User: Which surface does this nanobody cover on its target, an XRE family transcriptional regulator from Paenibacillus mucilaginosus?

Target: MVGVKKAVIKKEVLLSEMKRKKVLSMKELASNTGISQSTLSLIMNGKRSPGSKVIGSMIAYFECSFERLFFYDTPLTKVNNK

Starting binder: QVQLQESGGGLVQAGGSLRLSCATSTHISRFLSVAWFRQAPGKEREFVAVLHVKLDGADYANSVKNRFTISRDNAKNTVYLQMNSLKPEDTAVYYCAASSGFITYEDPNQYENWGQGTQVTVSS

This is the structural model for those sequences.
């Protein structure tokens, strides 16, 4: 599993950043970032890992670091541990 | 195991007002979205309003915007729909729905918790 890492969004931090920017729904976030609402929903519900385009759009929109909104799941965690 | 119970429906004349209540068996903060839907006879259930719980915002269907207001009372575990300037086309069974997931809030199929509904009838 070395070298296979998946980014995971920090859900509570995202909600806090949305509130700071007065973004009141995932639909509004989708419109403002150009990320589809279905992609955002899958990511937020843990059904999809954010890819580089999603990460870049989020970081650019919120003007923050990767580490503010995301972390990498370790290869020995239950999520990736097979 | 989460229970939602609507109340406050009834018969009202056009131009009148009603306030619907949705009592929840748990604290409202357990949800991300609490919404009202309505269904008229022979029609599909349609979106009316949503409270975005953690973002403290609201969205409305265009047909009810500026007439209806969604709000909450956290101490009573209750979400309200204030309906003003009621029209005969507002006649429907009104349902409360809630989700703890990140969903497309206009889509009734994405809500896991539903009440049984309360009838609103607006006469001319």
């Amino acid at each position: 599993m070395v070298g296979v890492k998946k980014a995971v969004i920090k859900k509570e931090v995202l909600l806090s950043e949305m509130k700071r920017k007065k973004v009141l729904s995932m639909k509004e976030l989708a419109s403002n970032t150009g990320i589809s609402q279905s992609t955002l929903s899958l990511i937020m519900n843990g059904k999809r890992s954010p890819g580089s385009k999603v990460i870049g759009s989020m970081i650019a929109y919120f003007e923050c670091s990767f580490e503010r909104l995301f972390f990498y799941d370790t290869p020995l965690t239950k999520v990736n541990n097979k | 195991q989460v229970q939602l119970q609507e109340s406050g429906g009834g018969l009202v004349q056009a131009g009148g007002s009603l306030r619907l209540s949705c009592a929840t068996s748990t604290h409202i903060s357990r949800f991300l979205s609490v919404a009202w839907f309505r269904q008229a006879p022979g029609k599909e259930r349609e979106f009316v309003a949503v409270l975005h719980v953690k973002l403290d915002g609201a969205d409305y269907a265009n047909s009810v915007k500026n007439r209806f207001t969604i709000s909450r009372d956290n101490a009573k575990n209750t979400v309200y729909l204030q309906m003003n300037s009621l029209k005969p086309e507002d006649t429907a069974v009104y349902y409360c729905a809630a989700s703890s997931g990140f969903i497309t809030y206009e889509d009734p199929n994405q809500y896991e918790n539903w009440g049984q509904g309360t009838q609103v009838t607006v006469s001319s």

Reply: It covers a mostly helical patch that mixes hydrophobic and polar side chains. The binder's CDR2 loop lies against target L15, M18, K19, L24 and S25 and forms a salt bridge to E12. CDR3 meets target L15, M26, K27, S41, M44 and N45. Numbering is sequential along each chain, with no antibody scheme.

Every structure and change in binding here is computed, not measured. Each candidate is compared with the template, meaning the best design so far.

User: Is L55N a favourable substitution in the binder?

Reply: No, it is predicted to be highly unfavourable. In CDR2, leucine nestles against target L15, M18, K19 and L24. Asparagine leaves the binder without a reliable placement, plausibly because a polar amide suits this greasy patch poorly.

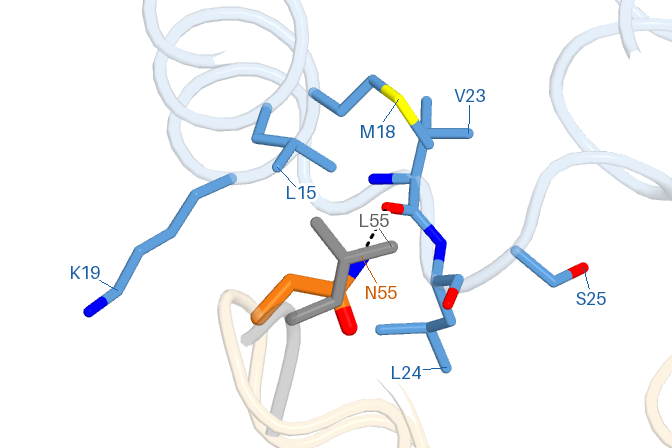
Binder L55N is shown with the old side chain gray, the new one orange, and target L15, M18, K19 and L24 among the blue residues. Here and below, any dashes link polar atoms that lie close in one sampled model; the description keeps to bonds found in a majority of the models.

User: True or false: G57I weakens binding.

Reply: True, predicted binding becomes much weaker. This CDR2 glycine only grazes target L24, and the isoleucine complex is uncertain. The loop may need glycine's flexibility or lack room for a large side chain.

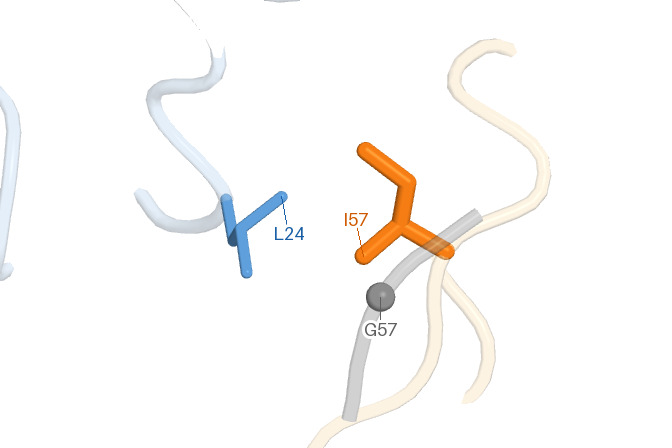
Binder G57I is shown with target L24.

User: What is the expected effect of L55I?

Reply: It is expected to diminish binding sharply. Leucine's fit against target L15, M18, K19 and L24 gives way to an unresolved interface. Isoleucine is just as large and also hydrophobic but branches nearer the backbone, which suggests that shape matters.

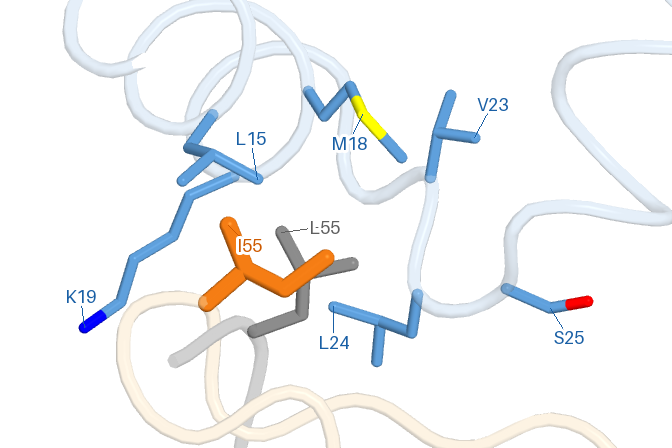
Binder L55I is shown with target L15, M18, K19 and L24.

User: Does the L55W candidate outperform the template?

Reply: No, it underperforms badly in the predictions. No dependable arrangement emerges, and tryptophan's double ring may be too bulky for the space leucine occupies.

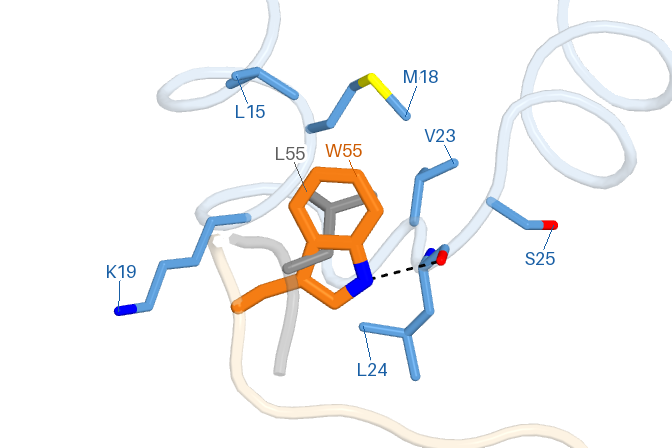
Binder L55W is shown with target L15, M18, K19 and L24.

User: Does T104V improve complementarity at the interface?

Reply: No, modelled binding is essentially unchanged. In CDR3, threonine brushes target Q37, while the similarly shaped valine rests against it, and binder F102 gains contact with target K11. The extra packing brings no clear benefit, so T104 stays.

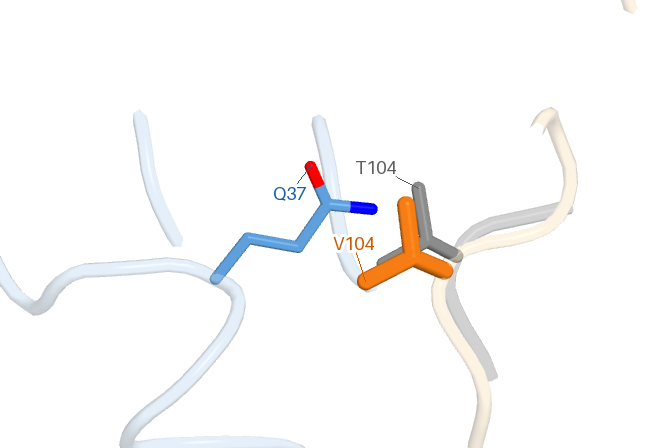
Binder T104V is shown with target Q37.

User: Assess whether L55V damages binding.

Reply: It does; predicted binding suffers. Valine is shorter and may not reach across target L15, M18, K19 and L24 as leucine does. The structure is too uncertain to explain why it costs less than isoleucine.

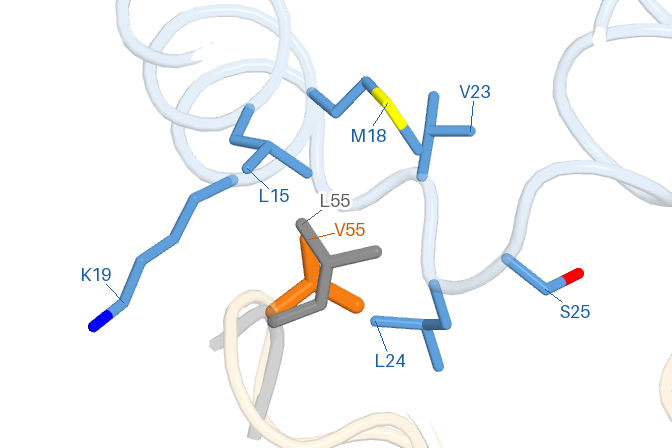
Binder L55V is shown with target L15, M18, K19 and L24.

User: Would Y105W be a favourable change?

Reply: No, it is computed to be unfavourable. The CDR3 tyrosine leans on target K27, whereas the tryptophan candidate cannot be placed with confidence. The larger ring may be hard to accommodate.

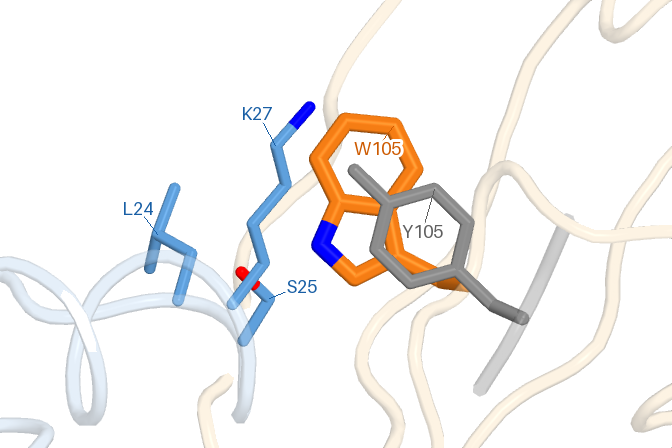
Binder Y105W is shown with target L24, S25 and K27.

User: True or false: L55F makes a weaker binder.

Reply: True, it is predicted to be weaker. Its contacts are unresolved, but a flat, rigid ring probably fits the patch around target M18 and L24 less well than leucine's forked tip.

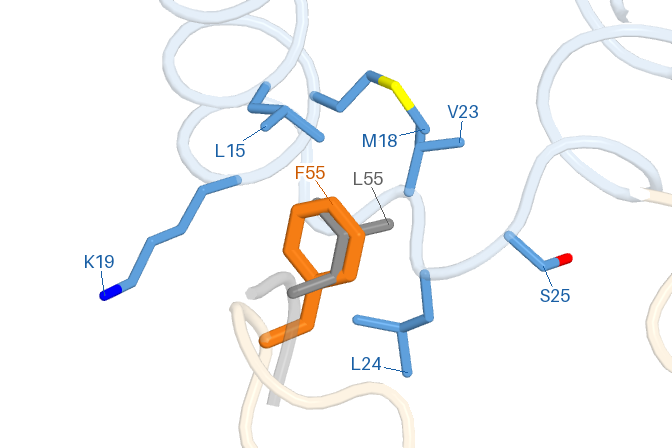
Binder L55F is shown with target L15, M18, K19 and L24.

User: What should I expect from G57W?

Reply: Expect a large loss of binding. Glycine's glancing contact with target L24 is replaced by no trustworthy fit. As with isoleucine, added bulk may crowd or distort CDR2.

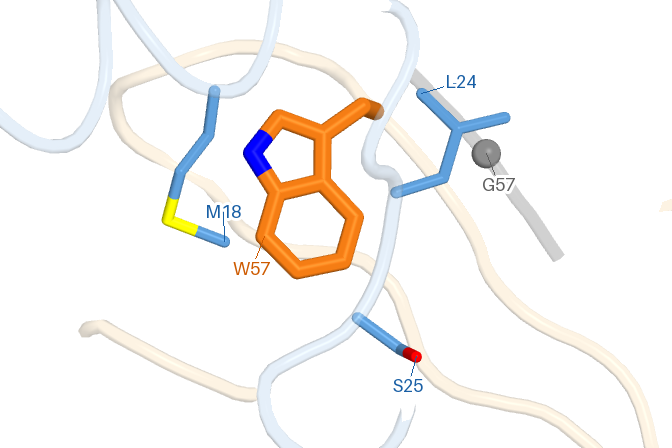
Binder G57W is shown with target M18, L24 and S25.

User: Does L32R bind better than the template?

Reply: No, it is predicted to fall far behind. This CDR1 leucine hardly reaches target L15, yet with arginine the binder's placement becomes doubtful. So light a contact does not explain the loss; perhaps leucine supports the neighbouring loops.

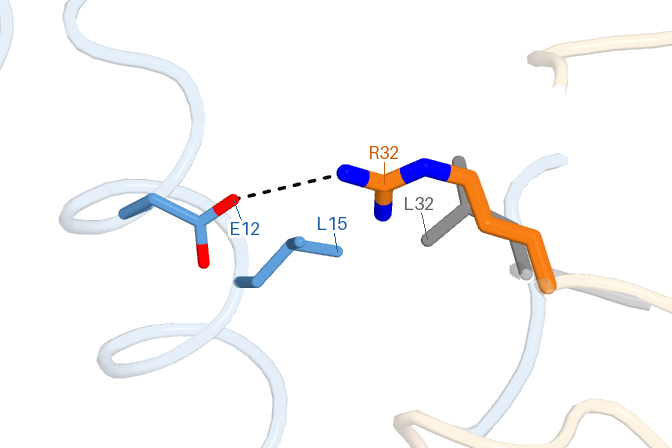
Binder L32R is shown with target E12 and L15.

User: Does Y105L improve the fit to the target?

Reply: No, computed binding stays about level. Leucine gives up tyrosine's packing against target K27 and just skims Q37. Other contacts may compensate: binder K54 meets target L15, while binder D59 hydrogen-bonds to target S25 and rests against K27. The template is unchanged.

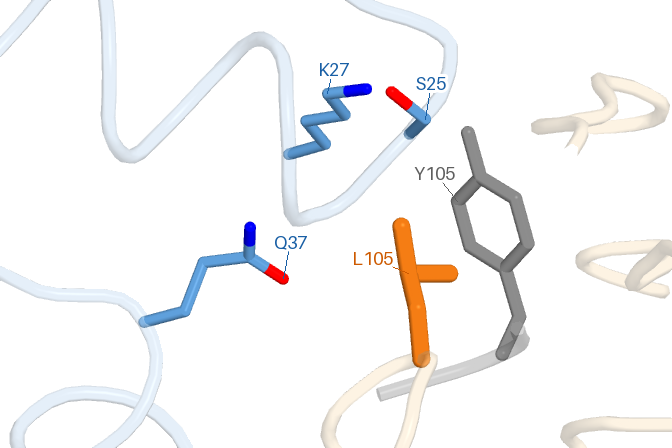
Binder Y105L is shown with target S25, K27 and Q37.

User: Does F102L harm binding?

Reply: It does; modelled binding suffers severely. This CDR3 phenylalanine lies against target L15, M26 and M44, with backbone hydrogen bonds to S41 and N45. Leucine yields no convincing complex, suggesting that a broad ring is needed to seat the loop.

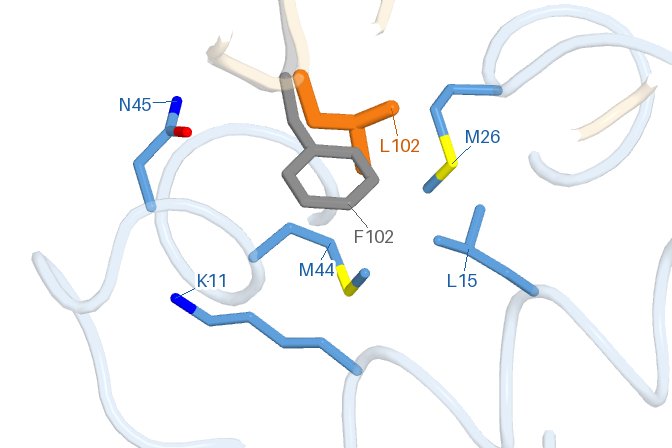
Binder F102L is laid onto the template's pose, with target K11, L15, M26, M44 and N45.

User: Is E106L favourable for binding?

Reply: No, the prediction is strongly unfavourable. The CDR3 glutamate forms a salt bridge with target K27, which uncharged leucine cannot do. Losing that pairing is a likely cause, although the new interface is uncertain.

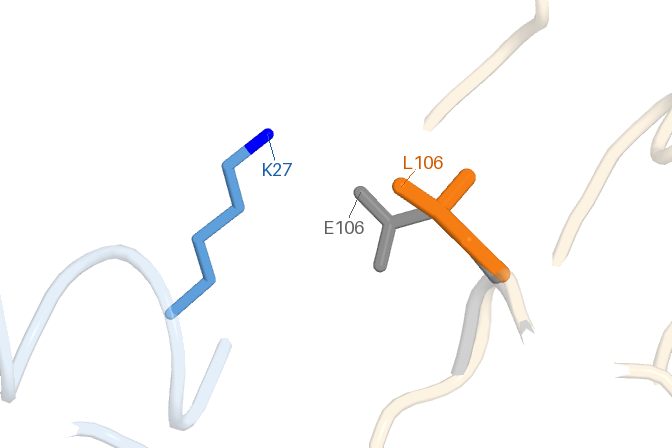
Binder E106L is shown with target K27.

User: True or false: H52Q loosens the binder's hold.

Reply: False; predicted binding barely shifts. Histidine and glutamine both sit against target S25 from CDR2, so one polar side chain seems able to stand in for the other here. The template keeps H52.

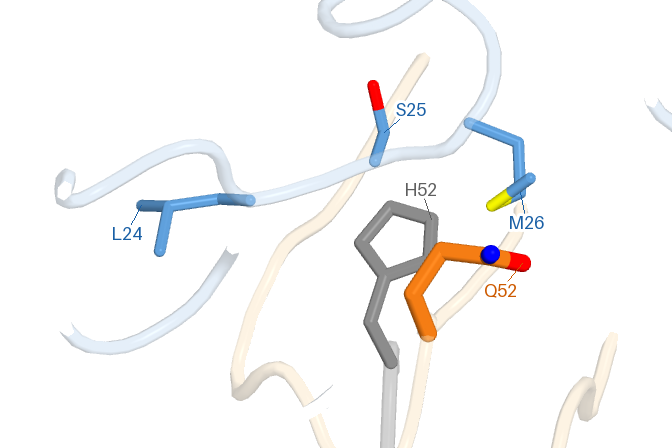
Binder H52Q is shown with target L24, S25 and M26.

User: How is Y105E expected to affect binding?

Reply: It is expected to enhance binding greatly. Tyrosine's packing against target K27 is exchanged for a hydrogen bond from glutamate to target Q37. The backbone of binder I103 also bonds to Q37, and binder F102 gains packing against target S41 and N45. A slimmer side chain that accepts a hydrogen bond may settle CDR3 against this polar stretch of helix in a way that leucine and tryptophan cannot. Y105E joins the template.

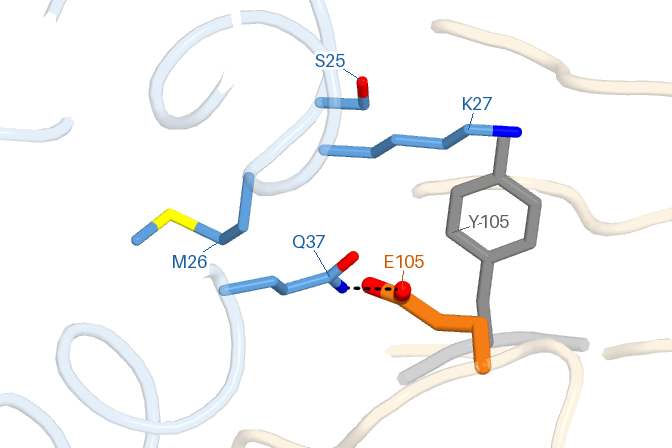
Binder Y105E is shown with target S25, M26, K27 and Q37.

User: Does adding F102Y outperform that template?

Reply: Yes, it is predicted to outperform it. Tyrosine retains the aromatic ring, the packing against target M26, S41, M44 and N45, and the backbone hydrogen bond to N45. Contact with target L15 disappears, as does the bond from binder I103 to target Q37, so the contacts do not explain the gain. F102Y is carried forward alongside Y105E.

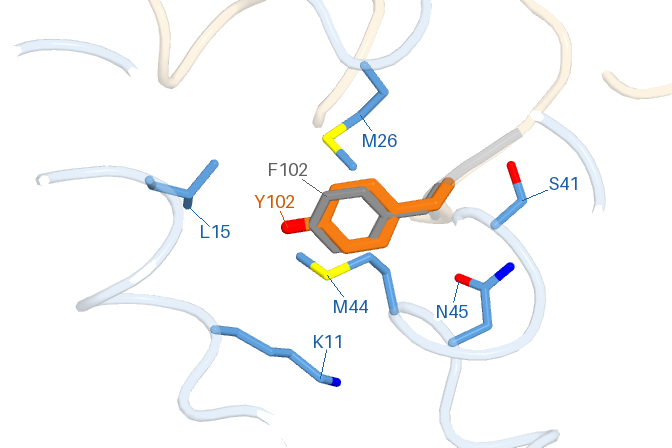
Binder F102Y is shown with target L15, M26, S41, M44 and N45.

User: Does H52Q improve complementarity in the F102Y/Y105E template?

Reply: No, modelled binding worsens. Glutamine still meets target S25 as histidine does, but binder Y102 loses its packing against target S41. The same substitution is neutral in the starting design, so its effect appears to depend on how CDR3 sits. H52 stays.

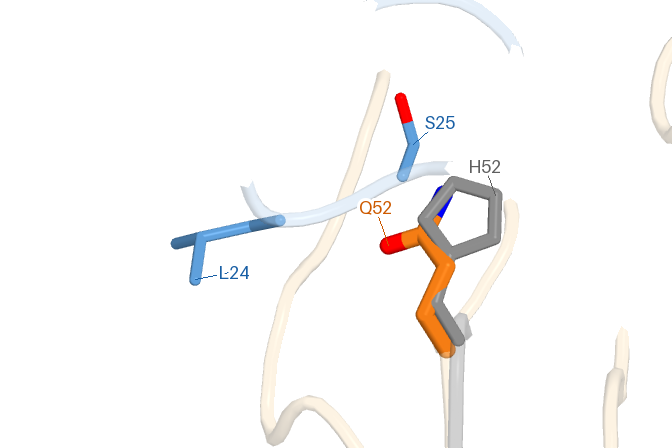
Binder H52Q is shown with target L24 and S25.

User: Assess whether G57I damages binding in this template.

Reply: It does; predicted binding drops steeply. Glycine again lies at the edge of target L24, and isoleucine again leaves the complex poorly defined. The altered CDR3 apparently cannot offset bulk here, so G57 remains.

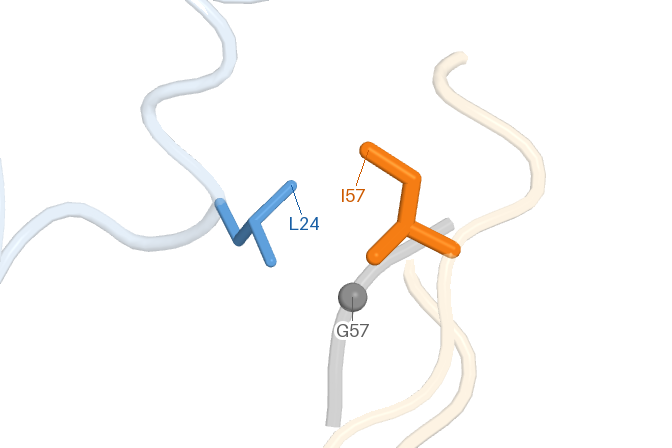
Binder G57I is shown with target L24.

User: Is T104Q a favourable substitution?

Reply: Yes, it is predicted to be favourable. Where threonine only brushes target Q37, glutamine lies along it and hydrogen-bonds both to its backbone and to target S41. Binder I103 also regains its backbone bond to Q37. The longer reach and amide tip probably supply what threonine and valine lack, and T104Q is kept.

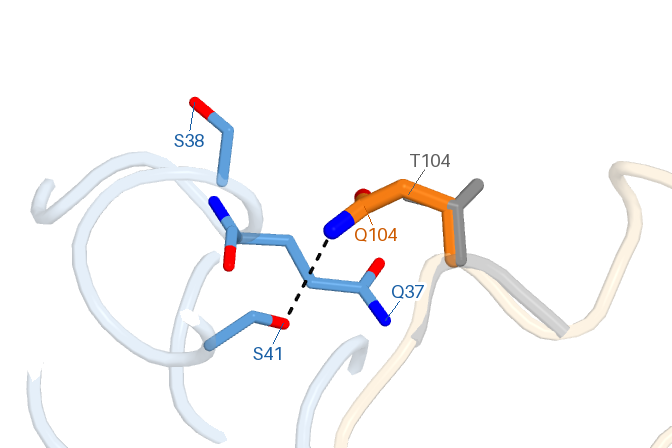
Binder T104Q is shown with target Q37, S38 and S41.

User: Which design comes out best overall?

Reply: F102Y/T104Q/Y105E, which is predicted to bind far better than the starting nanobody.

Final binder: QVQLQESGGGLVQAGGSLRLSCATSTHISRFLSVAWFRQAPGKEREFVAVLHVKLDGADYANSVKNRFTISRDNAKNTVYLQMNSLKPEDTAVYYCAASSGYIQEEDPNQYENWGQGTQVTVSS

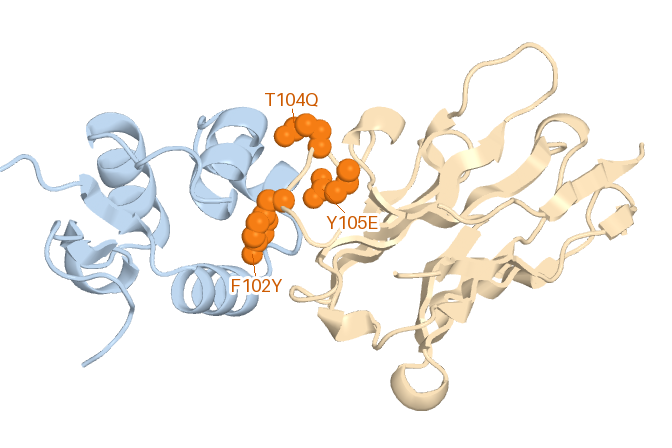
The final complex shows the target in pale blue and the binder in pale orange, with the F102Y/T104Q/Y105E side chains as orange spheres.

User: What does this target want from a binder?

Reply: The predictions favor two well-fitted hydrophobic anchors with polar contacts around them. One is leucine at binder position 55, against target L15, M18, K19 and L24. The other is an aromatic ring at 102, preferably tyrosine, against target M26, S41, M44 and N45.

Facing target Q37 and S41, they favor hydrogen-bonding side chains: glutamine at binder 104 and glutamate at 105. Binder E106 pairs with target K27 and is worth keeping. Binder K54 likewise pairs with target E12, though no candidate tests it, and H52 is the safer choice beside target S25.

They argue against replacing binder L55, even with a close hydrophobic relative, and against bulk at 57, arginine at 32, tryptophan at 105, or leucine at 102 or 106. As binder G57 and L32 suggest, a residue that scarcely meets the target is not necessarily free to change.